Client: What surface does this antibody Fv cover?

Consultant: It lies across a helical face of a DUF1617 family protein from Paenibacillus and reaches a neighbouring polar loop. VH mainly covers the helices, and VL the loop. All structures and outcomes here are computed, reflecting predicted interface quality with no experiment behind them.

Client: Here are the starting sequences.

Target: MKIYNHQLEKLIVFLHSLELERKDSRMRTRFKNLLIDKLQTVMDETVEINKQYIAHDENNQPIKENGDYLIKDNVKRVADINELMNEAYEVPQDINNREMLLSIKDSVLNHSPATFKGDEADTYDMVCELVEQIEYE

Binder: VH: QVQLVQSGAEVKKPGSSVKVSCKASGYPLMVSFIHWVRQAPGQGLEWIGVINAHSGETAYNQKFKGRATITADKSTSTAYMELSSLRSEDTAVYYCARGPWFDPDLQRYFDVWGQGTLVTVSS VL: QIQLTQSPSSLSASVGDRVTITCSASSSINDVYWYQQKPGKAPKAWIYKTSNLQSGVPSRFSGSGSGTDYTLTISSLQPEDFATYYCQQYYDDYWTFGGGTKVEIK

Backbone model:
């Protein structure tokens, strides 16, 4: 199951919103916690990428123009952030994840709200495409 | 959407302190910049300060003269703003707000707002 | 410290009117950001980096400006556009708001 880094926040928030019973709720929380751990790493990496591109003066002090940081290579900075956001987090479809992933797929497809509109509909379409990757025998 | 959920309304006496909480529902706060903004009745928006929840670094509007203290607790995904030595003119709705951190353009605005916390300071 | 002056502080207008709101900075800034606020509600991000509409904002809204002078324009005012609009800027780890412009039904 491949989840691109730019999808993590919306997936986490969607899973959090589901009203689930007993075991399905525990499986949702387990999966959500895995995604939160990955999101924290991605967030730390964006901070470090942005720091690398702040211009500094002779005294190693950040340079500012019109009250904001001068970026020494903005085109490359943006490319590095986009590269990170387009990297995939792979959740293995193995024996250890079987119960959790099958519960997630069922919960998203069969226990979500019956109707969605606007941005919520787009988010649901994305989440459905993600969970449809889950294929156990 | 990410949701910022704030603590309930408070009634305070002059000279006391208030501590307002702001919890990020469903995701970690730890790499977000959390801002605090207030709005007195019938008045405009006033920026109080910010915390980088990752580093703990803060910046404040000098108008508050060290009366405001902004903190974050990574373990509970909650930011706090404490305002001391309260006066009647501190009566306002207090908002927490987040900037977009995934945006490659280093945008300097608030895309997610908490619901607001009414703080009433009366004798 | 950058001061933002919004003009007018309030205006009355009819549905279909063209409305222009100004935001003037005390010295040169890179961008302004605009928020819409309805009574009893938190502000909503409306226009970012001077001219970019947030997702879901109608195309009748536009933003422009540079240096010290910035505008928000509504080409044909609709009933749902009656609100208070705030500009905001960033300078040297300081965020400041304009005083707001209230748009009311005439």
């Amino acid at each position: 199951m491949k989840i691109y880094n730019h999808q993590l926040e919306k997936l986490i928030v969607f899973l959090h919103s589901l009203e689930l019973e007993r075991k399905d709720s525990r499986m949702r929380t387990r999966f959500k916690n895995l995604l939160i751990d990955k999101l924290q790493t991605v967030m730390d990496e964006t901070v470090e990428i942005n720091k690398q591109y702040i211009a500094h003066d002779e005294n190693n002090q950040p340079i500012k123009e019109n009250g904001d940081y001068l970026i020494k290579d903005n085109v490359k900075r943006v490319a590095d952030i986009n590269e990170l956001m387009n990297e995939a987090y792979e959740v293995p479809q193995d024996i250890n994840n079987r119960e959790m992933l099958l519960s997630i797929k069922d919960s998203v497809l069969n226990h979500s709200p019956a109707t969605f509109k606007g941005d919520e509909a787009d988010t649901y379409d994305m989440v459905c495409e993600l969970v449809e990757q889950i294929e156990y025998e | 959407q990410v949701q910022l959920v704030q603590s309930g309304a408070e009634v305070k006496k002059p000279g006391s302190s208030v501590k307002v909480s702001c919890k990020a529902s469903g995701y970690p706060l730890m790499v977000s910049f959390i801002h605090w903004v207030r709005q007195a009745p019938g008045q405009g928006l006033e920026w109080i300060g910010v915390i980088n929840a990752h580093s703990g670094e803060t910046a404040y509007n000098q108008k508050f003269k060290g009366r405001a203290t902004i903190t974050a607790d990574k373990s509970t995904s909650t930011a706090y703003m404490e305002l001391s030595s309260l006066r009647s003119e501190d009566t306002a709705v207090y908002y927490c707000a987040r900037g977009p951190w995934f945006d490659p353009d280093l945008q300097r605005y608030f895309d997610v707002w908490g619901q607001g916390t009414l703080v009433t300071v009366s004798s | 410290q950058i001061q933002l002056t919004q003009s007018p502080s309030s205006l009355s207008a009819s549905v279909g009117d063209r409305v222009t709101i100004t935001c003037s900075a005390s010295s040169s800034i890179n961008d302004v950001y605009w928020y819409q606020q309805k009574p009893g509600k938190a502000p909503k991000a409306w226009i970012y980096k001077t001219s970019n509409l947030q997702s879901g904002v109608p195309s009748r809204f536009s933003g422009s400006g540079s240096g010290t002078d910035y505008t928000l324009t509504i080409s044909s005012l609709q009933p749902e556009d009656f609100a208070t609009y705030y500009c905001q800027q960033y300078y040297d780890d300081y965020w400041t708001f304009g005083g707001g412009t209230k748009v009311e039904i005439k």

Consultant: Numbering runs sequentially along each chain, without an antibody scheme. Binder residues are marked VH or VL; unmarked ones are the target's.

Client: What comes of VH Ile34→Met with VL Ile29→Met?

Consultant: Neither isoleucine has a steady target contact. The mutant outperforms the starting design in silico and becomes the current lead. VL Met29 only grazes Asn66 and VH Met34 makes no lasting contact, so the contacts don't explain the gain, and neither replacement can take the credit alone.

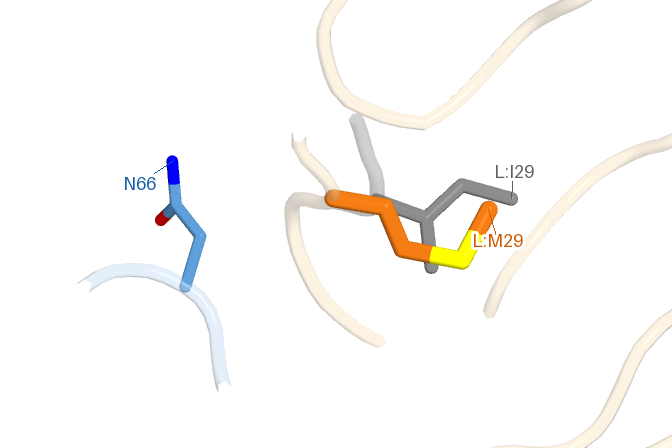
VL Ile29→Met beside target Asn66, with the old side chain gray, the new one orange and the target blue. The close-ups each come from a single predicted structure, whose polar contacts are dashed; the description keeps to bonds found in a majority of the models.

Client: And VH Tyr27→Ile with VL Tyr90→Arg?

Consultant: VH Tyr27, in CDR-H1, hydrogen-bonds to Glu9 and rests against Leu39 and Met43; VL Tyr90, in CDR-L3, lies against Asp68. Predicted affinity is far lower, so both tyrosines stay. The isoleucine meets Glu9 and Val13, the arginine forms a salt bridge with Asp68, and VH His54 loses its bond to Asp44. The new charge pair apparently cannot make up for lost aromatic packing at one or both sites.

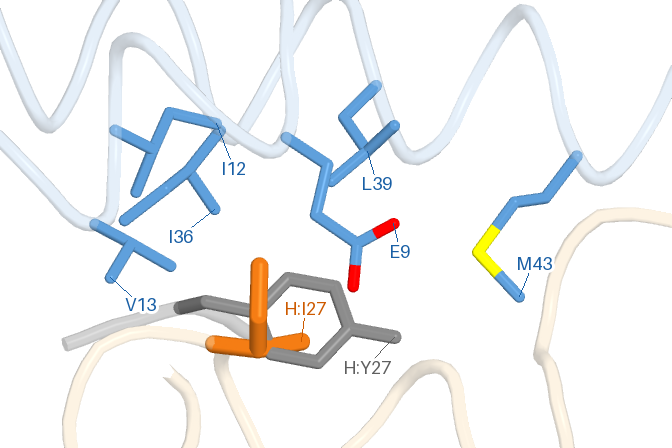
VH Tyr27→Ile with target Glu9, Val13, Leu39 and Met43.

Client: What about VH Pro28→Leu?

Consultant: This CDR-H1 proline sits against Ile36. The mutant outperforms the current lead in silico and takes its place. The pose shifts, with the leucine nestling against Glu9, Ile12 and Val13 and its backbone hydrogen-bonding to Glu9. Leucine offers a longer hydrophobic reach and the backbone NH that proline lacks, and both plausibly help.

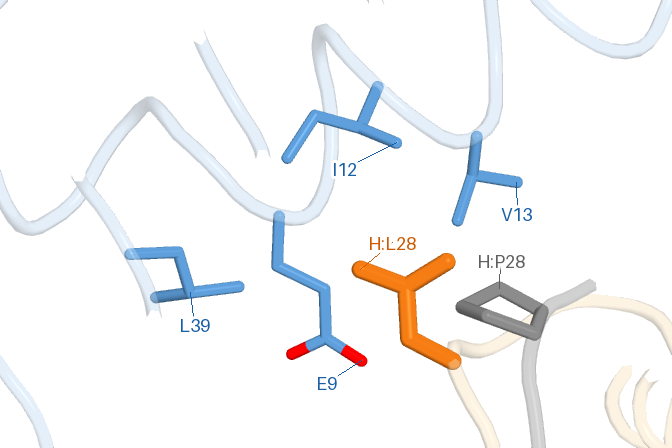
VH Pro28→Leu with target Glu9, Ile12 and Val13, the old binder laid onto the new pose.

Client: How does VH Tyr27→Leu with VL Ser28→Glu fare?

Consultant: VH Tyr27 now only brushes Glu9 and Val13, while VL Ser28, in CDR-L1, hydrogen-bonds to Asn66. The pair underperforms in silico and is dropped. The leucine brushes the same residues, but the glutamate loses the Asn66 bond, and CDR-H3 gives up some packing against Thr46 and Met85. Either replacement could be responsible.

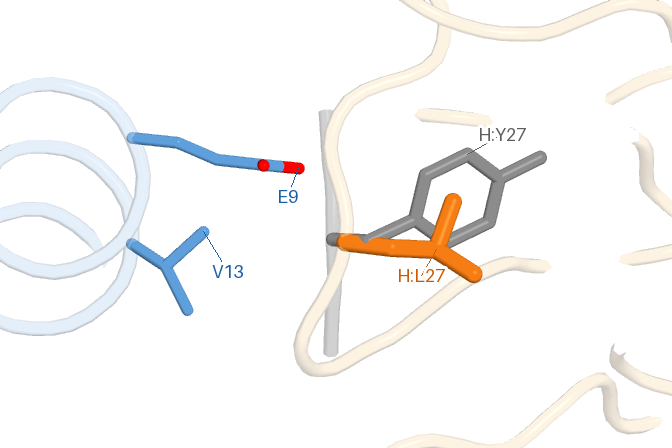
VH Tyr27→Leu near target Glu9 and Val13.

Client: And VH Ser55→Asp, in CDR-H2?

Consultant: The serine has no stable partner on the target. Predicted affinity is about the same, and the current lead stands. The aspartate finds no partner either, which probably leaves its charge with little to do.

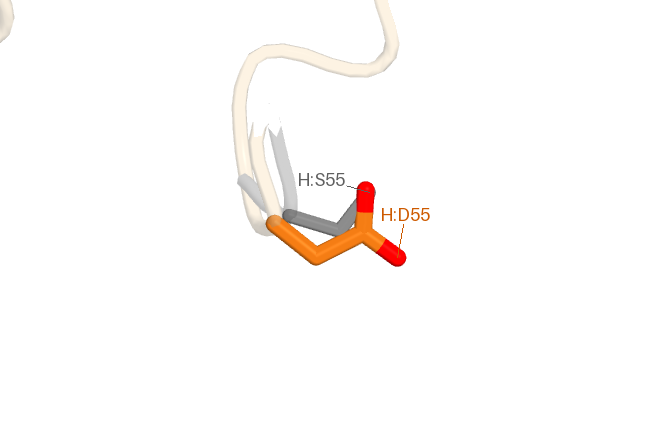
VH Ser55→Asp, with no target residue close enough to draw.

Client: What does VH Val31→Thr do?

Consultant: The CDR-H1 valine leans on Glu9 and Met43. The mutant ties in silico and is not adopted. Threonine keeps both contacts and adds a hydrogen bond to Glu9, which may only repay the cost of taking a hydroxyl out of water.

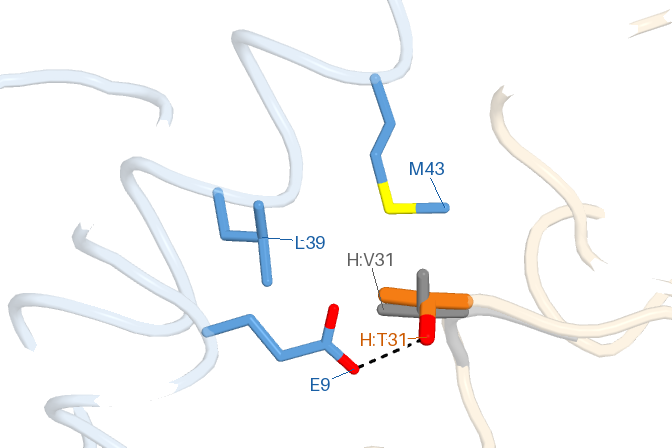
VH Val31→Thr with target Glu9, Leu39 and Met43.

Client: And VH Gly26→Val, in the same loop?

Consultant: The glycine just skims Val13. Predicted affinity comes out far lower, so glycine remains. The valine presses against His16 and the pose moves; VH Tyr27 regains its Glu9 bond, but VH Leu28 loses its hold on Glu9 and Ile12. The loop probably needs glycine's small size or backbone freedom to seat that leucine.

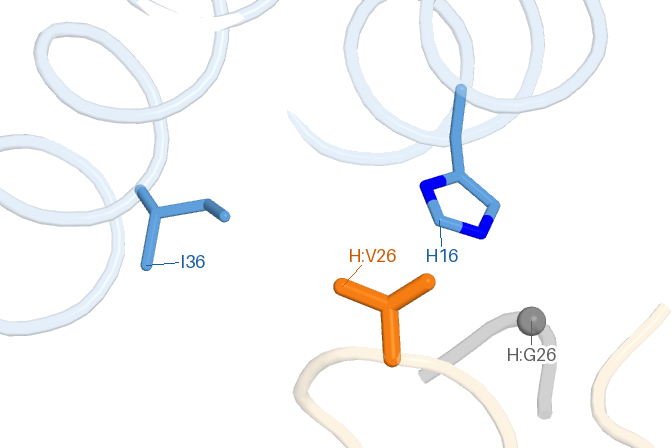
VH Gly26→Val with target His16 and Ile36, the old binder laid onto the new pose.

Client: What of VH Gln107→Val?

Consultant: This CDR-H3 glutamine makes no persistent target contact. The mutant is level with the current lead in silico and is set aside. Valine makes none either, and a hydrogen bond from VH His54 to Gln40 disappears at no evident cost.

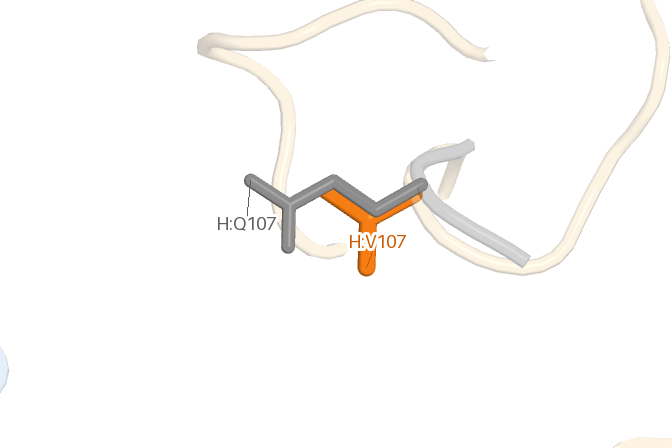
VH Gln107→Val, with no target residue near enough to show.

Client: How about VL Asn30→Ser?

Consultant: The CDR-L1 asparagine hydrogen-bonds to Asn66. Predicted affinity hardly moves, and asparagine is retained. Serine merely grazes Glu65 and Asn66, suggesting that this bond is dispensable.

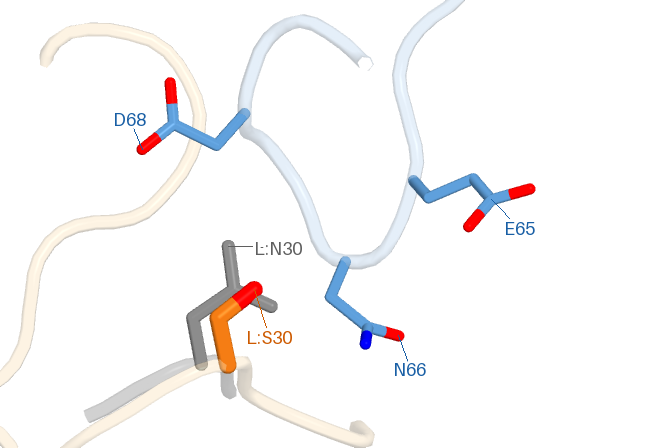
VL Asn30→Ser beside target Glu65, Asn66 and Asp68.

Client: And VH Phe102→Val?

Consultant: This CDR-H3 ring lies among Leu39, Met43, Thr46 and Met85. The mutant underperforms in silico and is discarded. Valine scarcely reaches Thr46 and Met85, and VH Trp101 also loses Thr46. A short side chain seems unable to cover this broad, mostly hydrophobic patch.

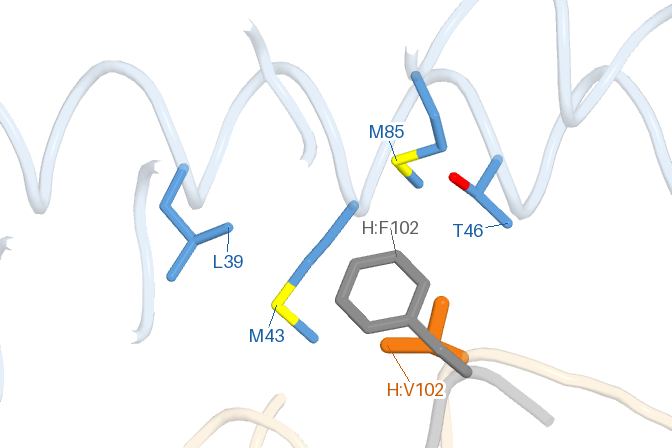
VH Phe102→Val with target Leu39, Met43, Thr46 and Met85.

Client: What happens with VH Met30→Gln?

Consultant: The CDR-H1 methionine rests on Leu39 and Gln40. There is no real change in predicted affinity, so it stays. Glutamine touches Ile36 and Met43 only lightly, which implies that the methionine's packing adds little.

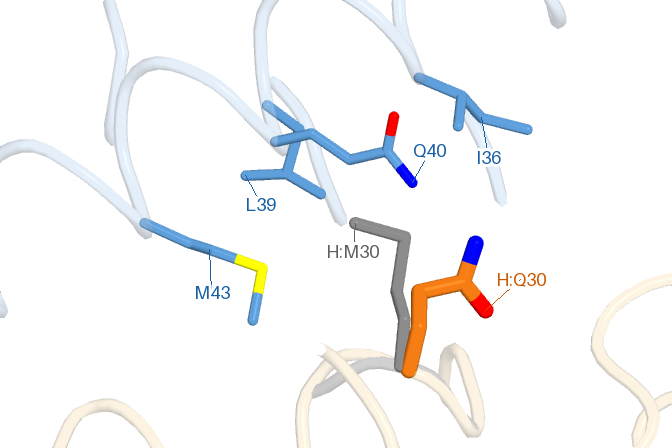
VH Met30→Gln with target Ile36, Leu39, Gln40 and Met43.

Client: And VH His54→Ser together with VL Tyr90→His?

Consultant: VH His54, in CDR-H2, hydrogen-bonds to Gln40 and Asp44 and contacts Met43; VL Tyr90 covers Asp68. Predicted affinity is lower, and neither replacement is kept. The serine loses both bonds, and the new histidine only skims Gly67 and Asp68. Both are smaller, so lost reach at either site could account for it.

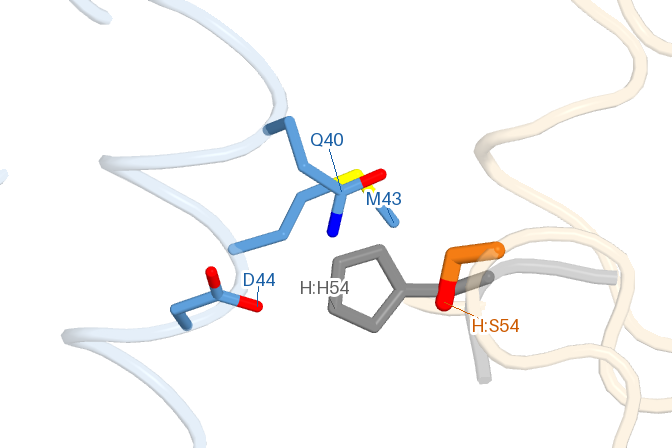
VH His54→Ser with target Gln40, Met43 and Asp44.

Client: What about VL Asp92→Ile?

Consultant: This CDR-L3 aspartate forms a salt bridge with Lys64 and a backbone-to-backbone hydrogen bond with Gly67. In silico the mutant underperforms, leaving the current lead in place. Isoleucine keeps the backbone bond and settles against Gly67, so the missing charge pair is the likely cost.

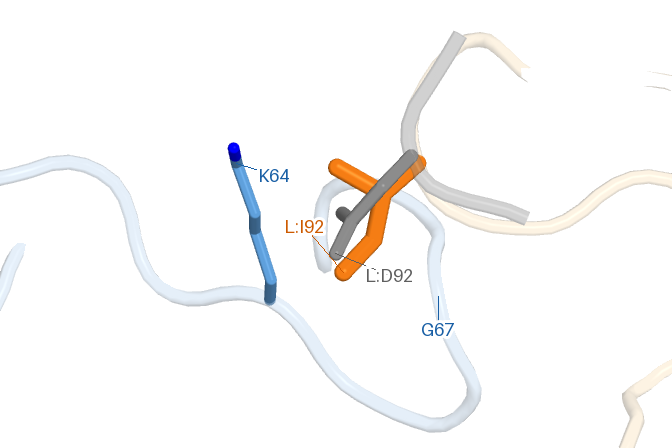
VL Asp92→Ile with target Lys64 and Gly67.

Client: And VL Met29→Val?

Consultant: The CDR-L1 methionine has only a glancing contact with Asn66. The two designs perform alike in silico, and methionine stays. Valine's contact is just as faint, so length seems unimportant here.

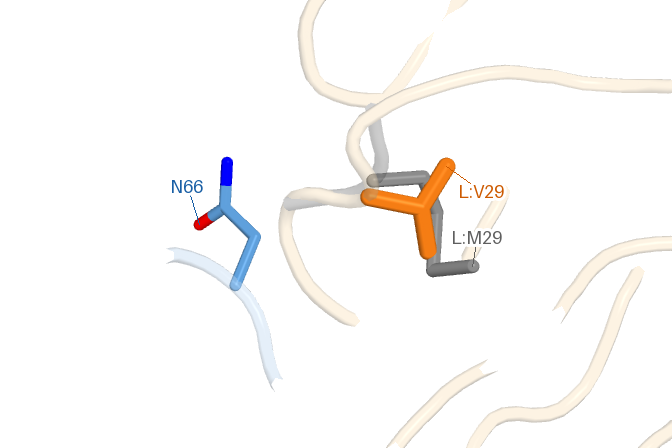
VL Met29→Val near target Asn66.

Client: What about VL Met29→Gln?

Consultant: Starting from that same light touch on Asn66, predicted affinity is again essentially unchanged, as is the current lead. Glutamine also just brushes Asn66, so the position appears to accept polar and nonpolar residues alike.

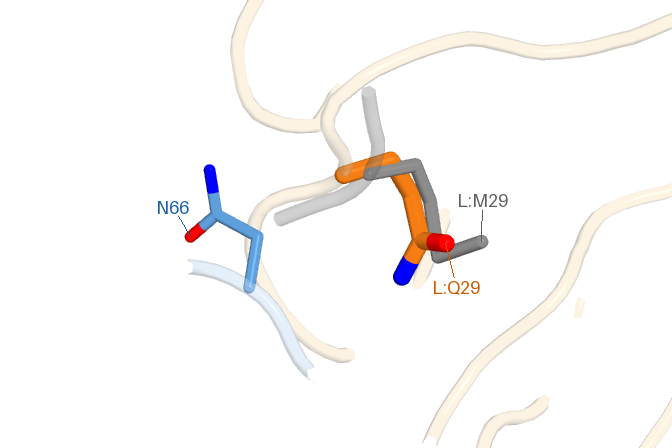
VL Met29→Gln near target Asn66.

Client: How does VH Leu28→Ala with VH Met30→Trp turn out?

Consultant: The leucine engages Glu9, Ile12 and Val13, and the methionine Leu39 and Gln40. This mutant underperforms by a wide margin in silico and is dropped. Alanine holds no steady contact, tryptophan scarcely meets Gln40, and VH Phe102 loses Met85. Since glutamine is tolerated at VH position 30, the lost leucine is the likelier cause, though tryptophan's bulk may contribute.

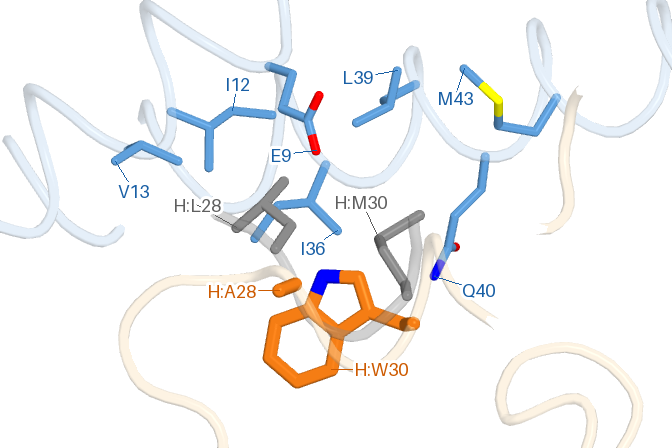
VH Leu28→Ala and VH Met30→Trp with target Glu9, Ile12, Val13, Leu39 and Gln40.

Client: And VL Tyr90→Ser?

Consultant: The tyrosine lies against Asp68. Predicted affinity is far lower, so it is retained. Serine has no stable target contact, the pose shifts, VH Trp101 loses Thr46 and Val47, and VH His54 loses its Gln40 bond. The ring may help set the whole Fv's orientation, which would also fit the paired mutants carrying arginine or histidine here.

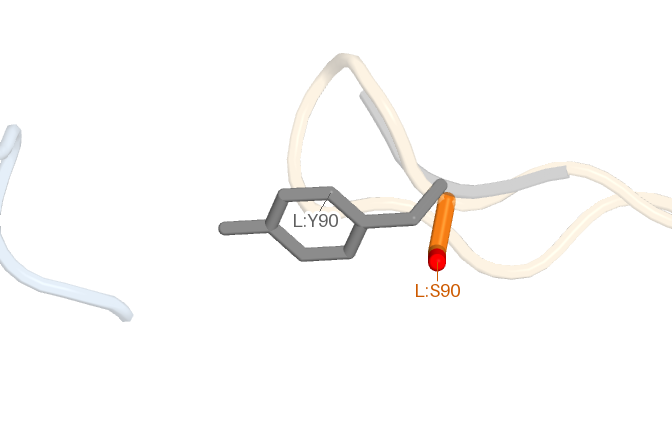
VL Tyr90→Ser, the old binder laid onto the new pose, with no target residue close enough to draw.

Client: Which design is best overall?

Consultant: The one carrying VH Pro28→Leu, VH Ile34→Met and VL Ile29→Met. It far outperforms the start in silico, and its interface is confidently predicted.

Its sequence: VH: QVQLVQSGAEVKKPGSSVKVSCKASGYLLMVSFMHWVRQAPGQGLEWIGVINAHSGETAYNQKFKGRATITADKSTSTAYMELSSLRSEDTAVYYCARGPWFDPDLQRYFDVWGQGTLVTVSS VL: QIQLTQSPSSLSASVGDRVTITCSASSSMNDVYWYQQKPGKAPKAWIYKTSNLQSGVPSRFSGSGSGTDYTLTISSLQPEDFATYYCQQYYDDYWTFGGGTKVEIK

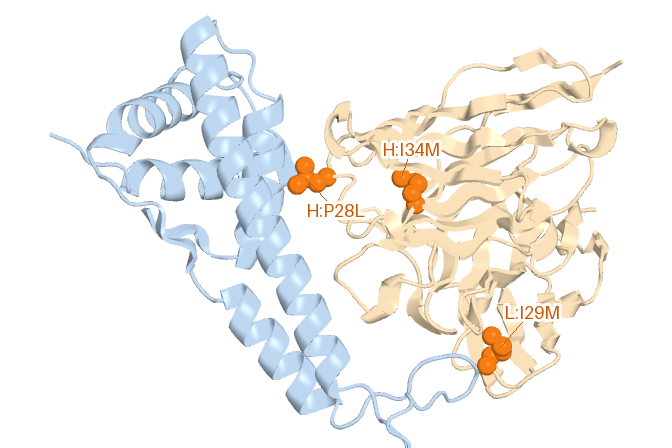
The final complex, target pale blue and binder pale orange, with side chains that differ from the start as orange spheres.

Client: So what does this target want from a binder?

Consultant: On the helices, the predictions favor hydrophobic side chains with reach: VH Leu28 against Ile12 and Val13, its backbone bonded to Glu9, and aromatic VH Phe102 across Leu39, Met43, Thr46 and Met85, beside VH Trp101. Polar VH His54 suits Gln40 and Asp44, though no mutant isolates it or VH Tyr27. On the loop, they favor VL Tyr90 against Asp68 and a negative charge at VL position 92 facing Lys64.

They argue against shrinking the main packing residues, removing that charge or putting a branched side chain at VH Gly26. VH positions 30, 31, 55 and 107 and VL positions 29 and 30 tolerate the single replacements tried, with no predicted gain.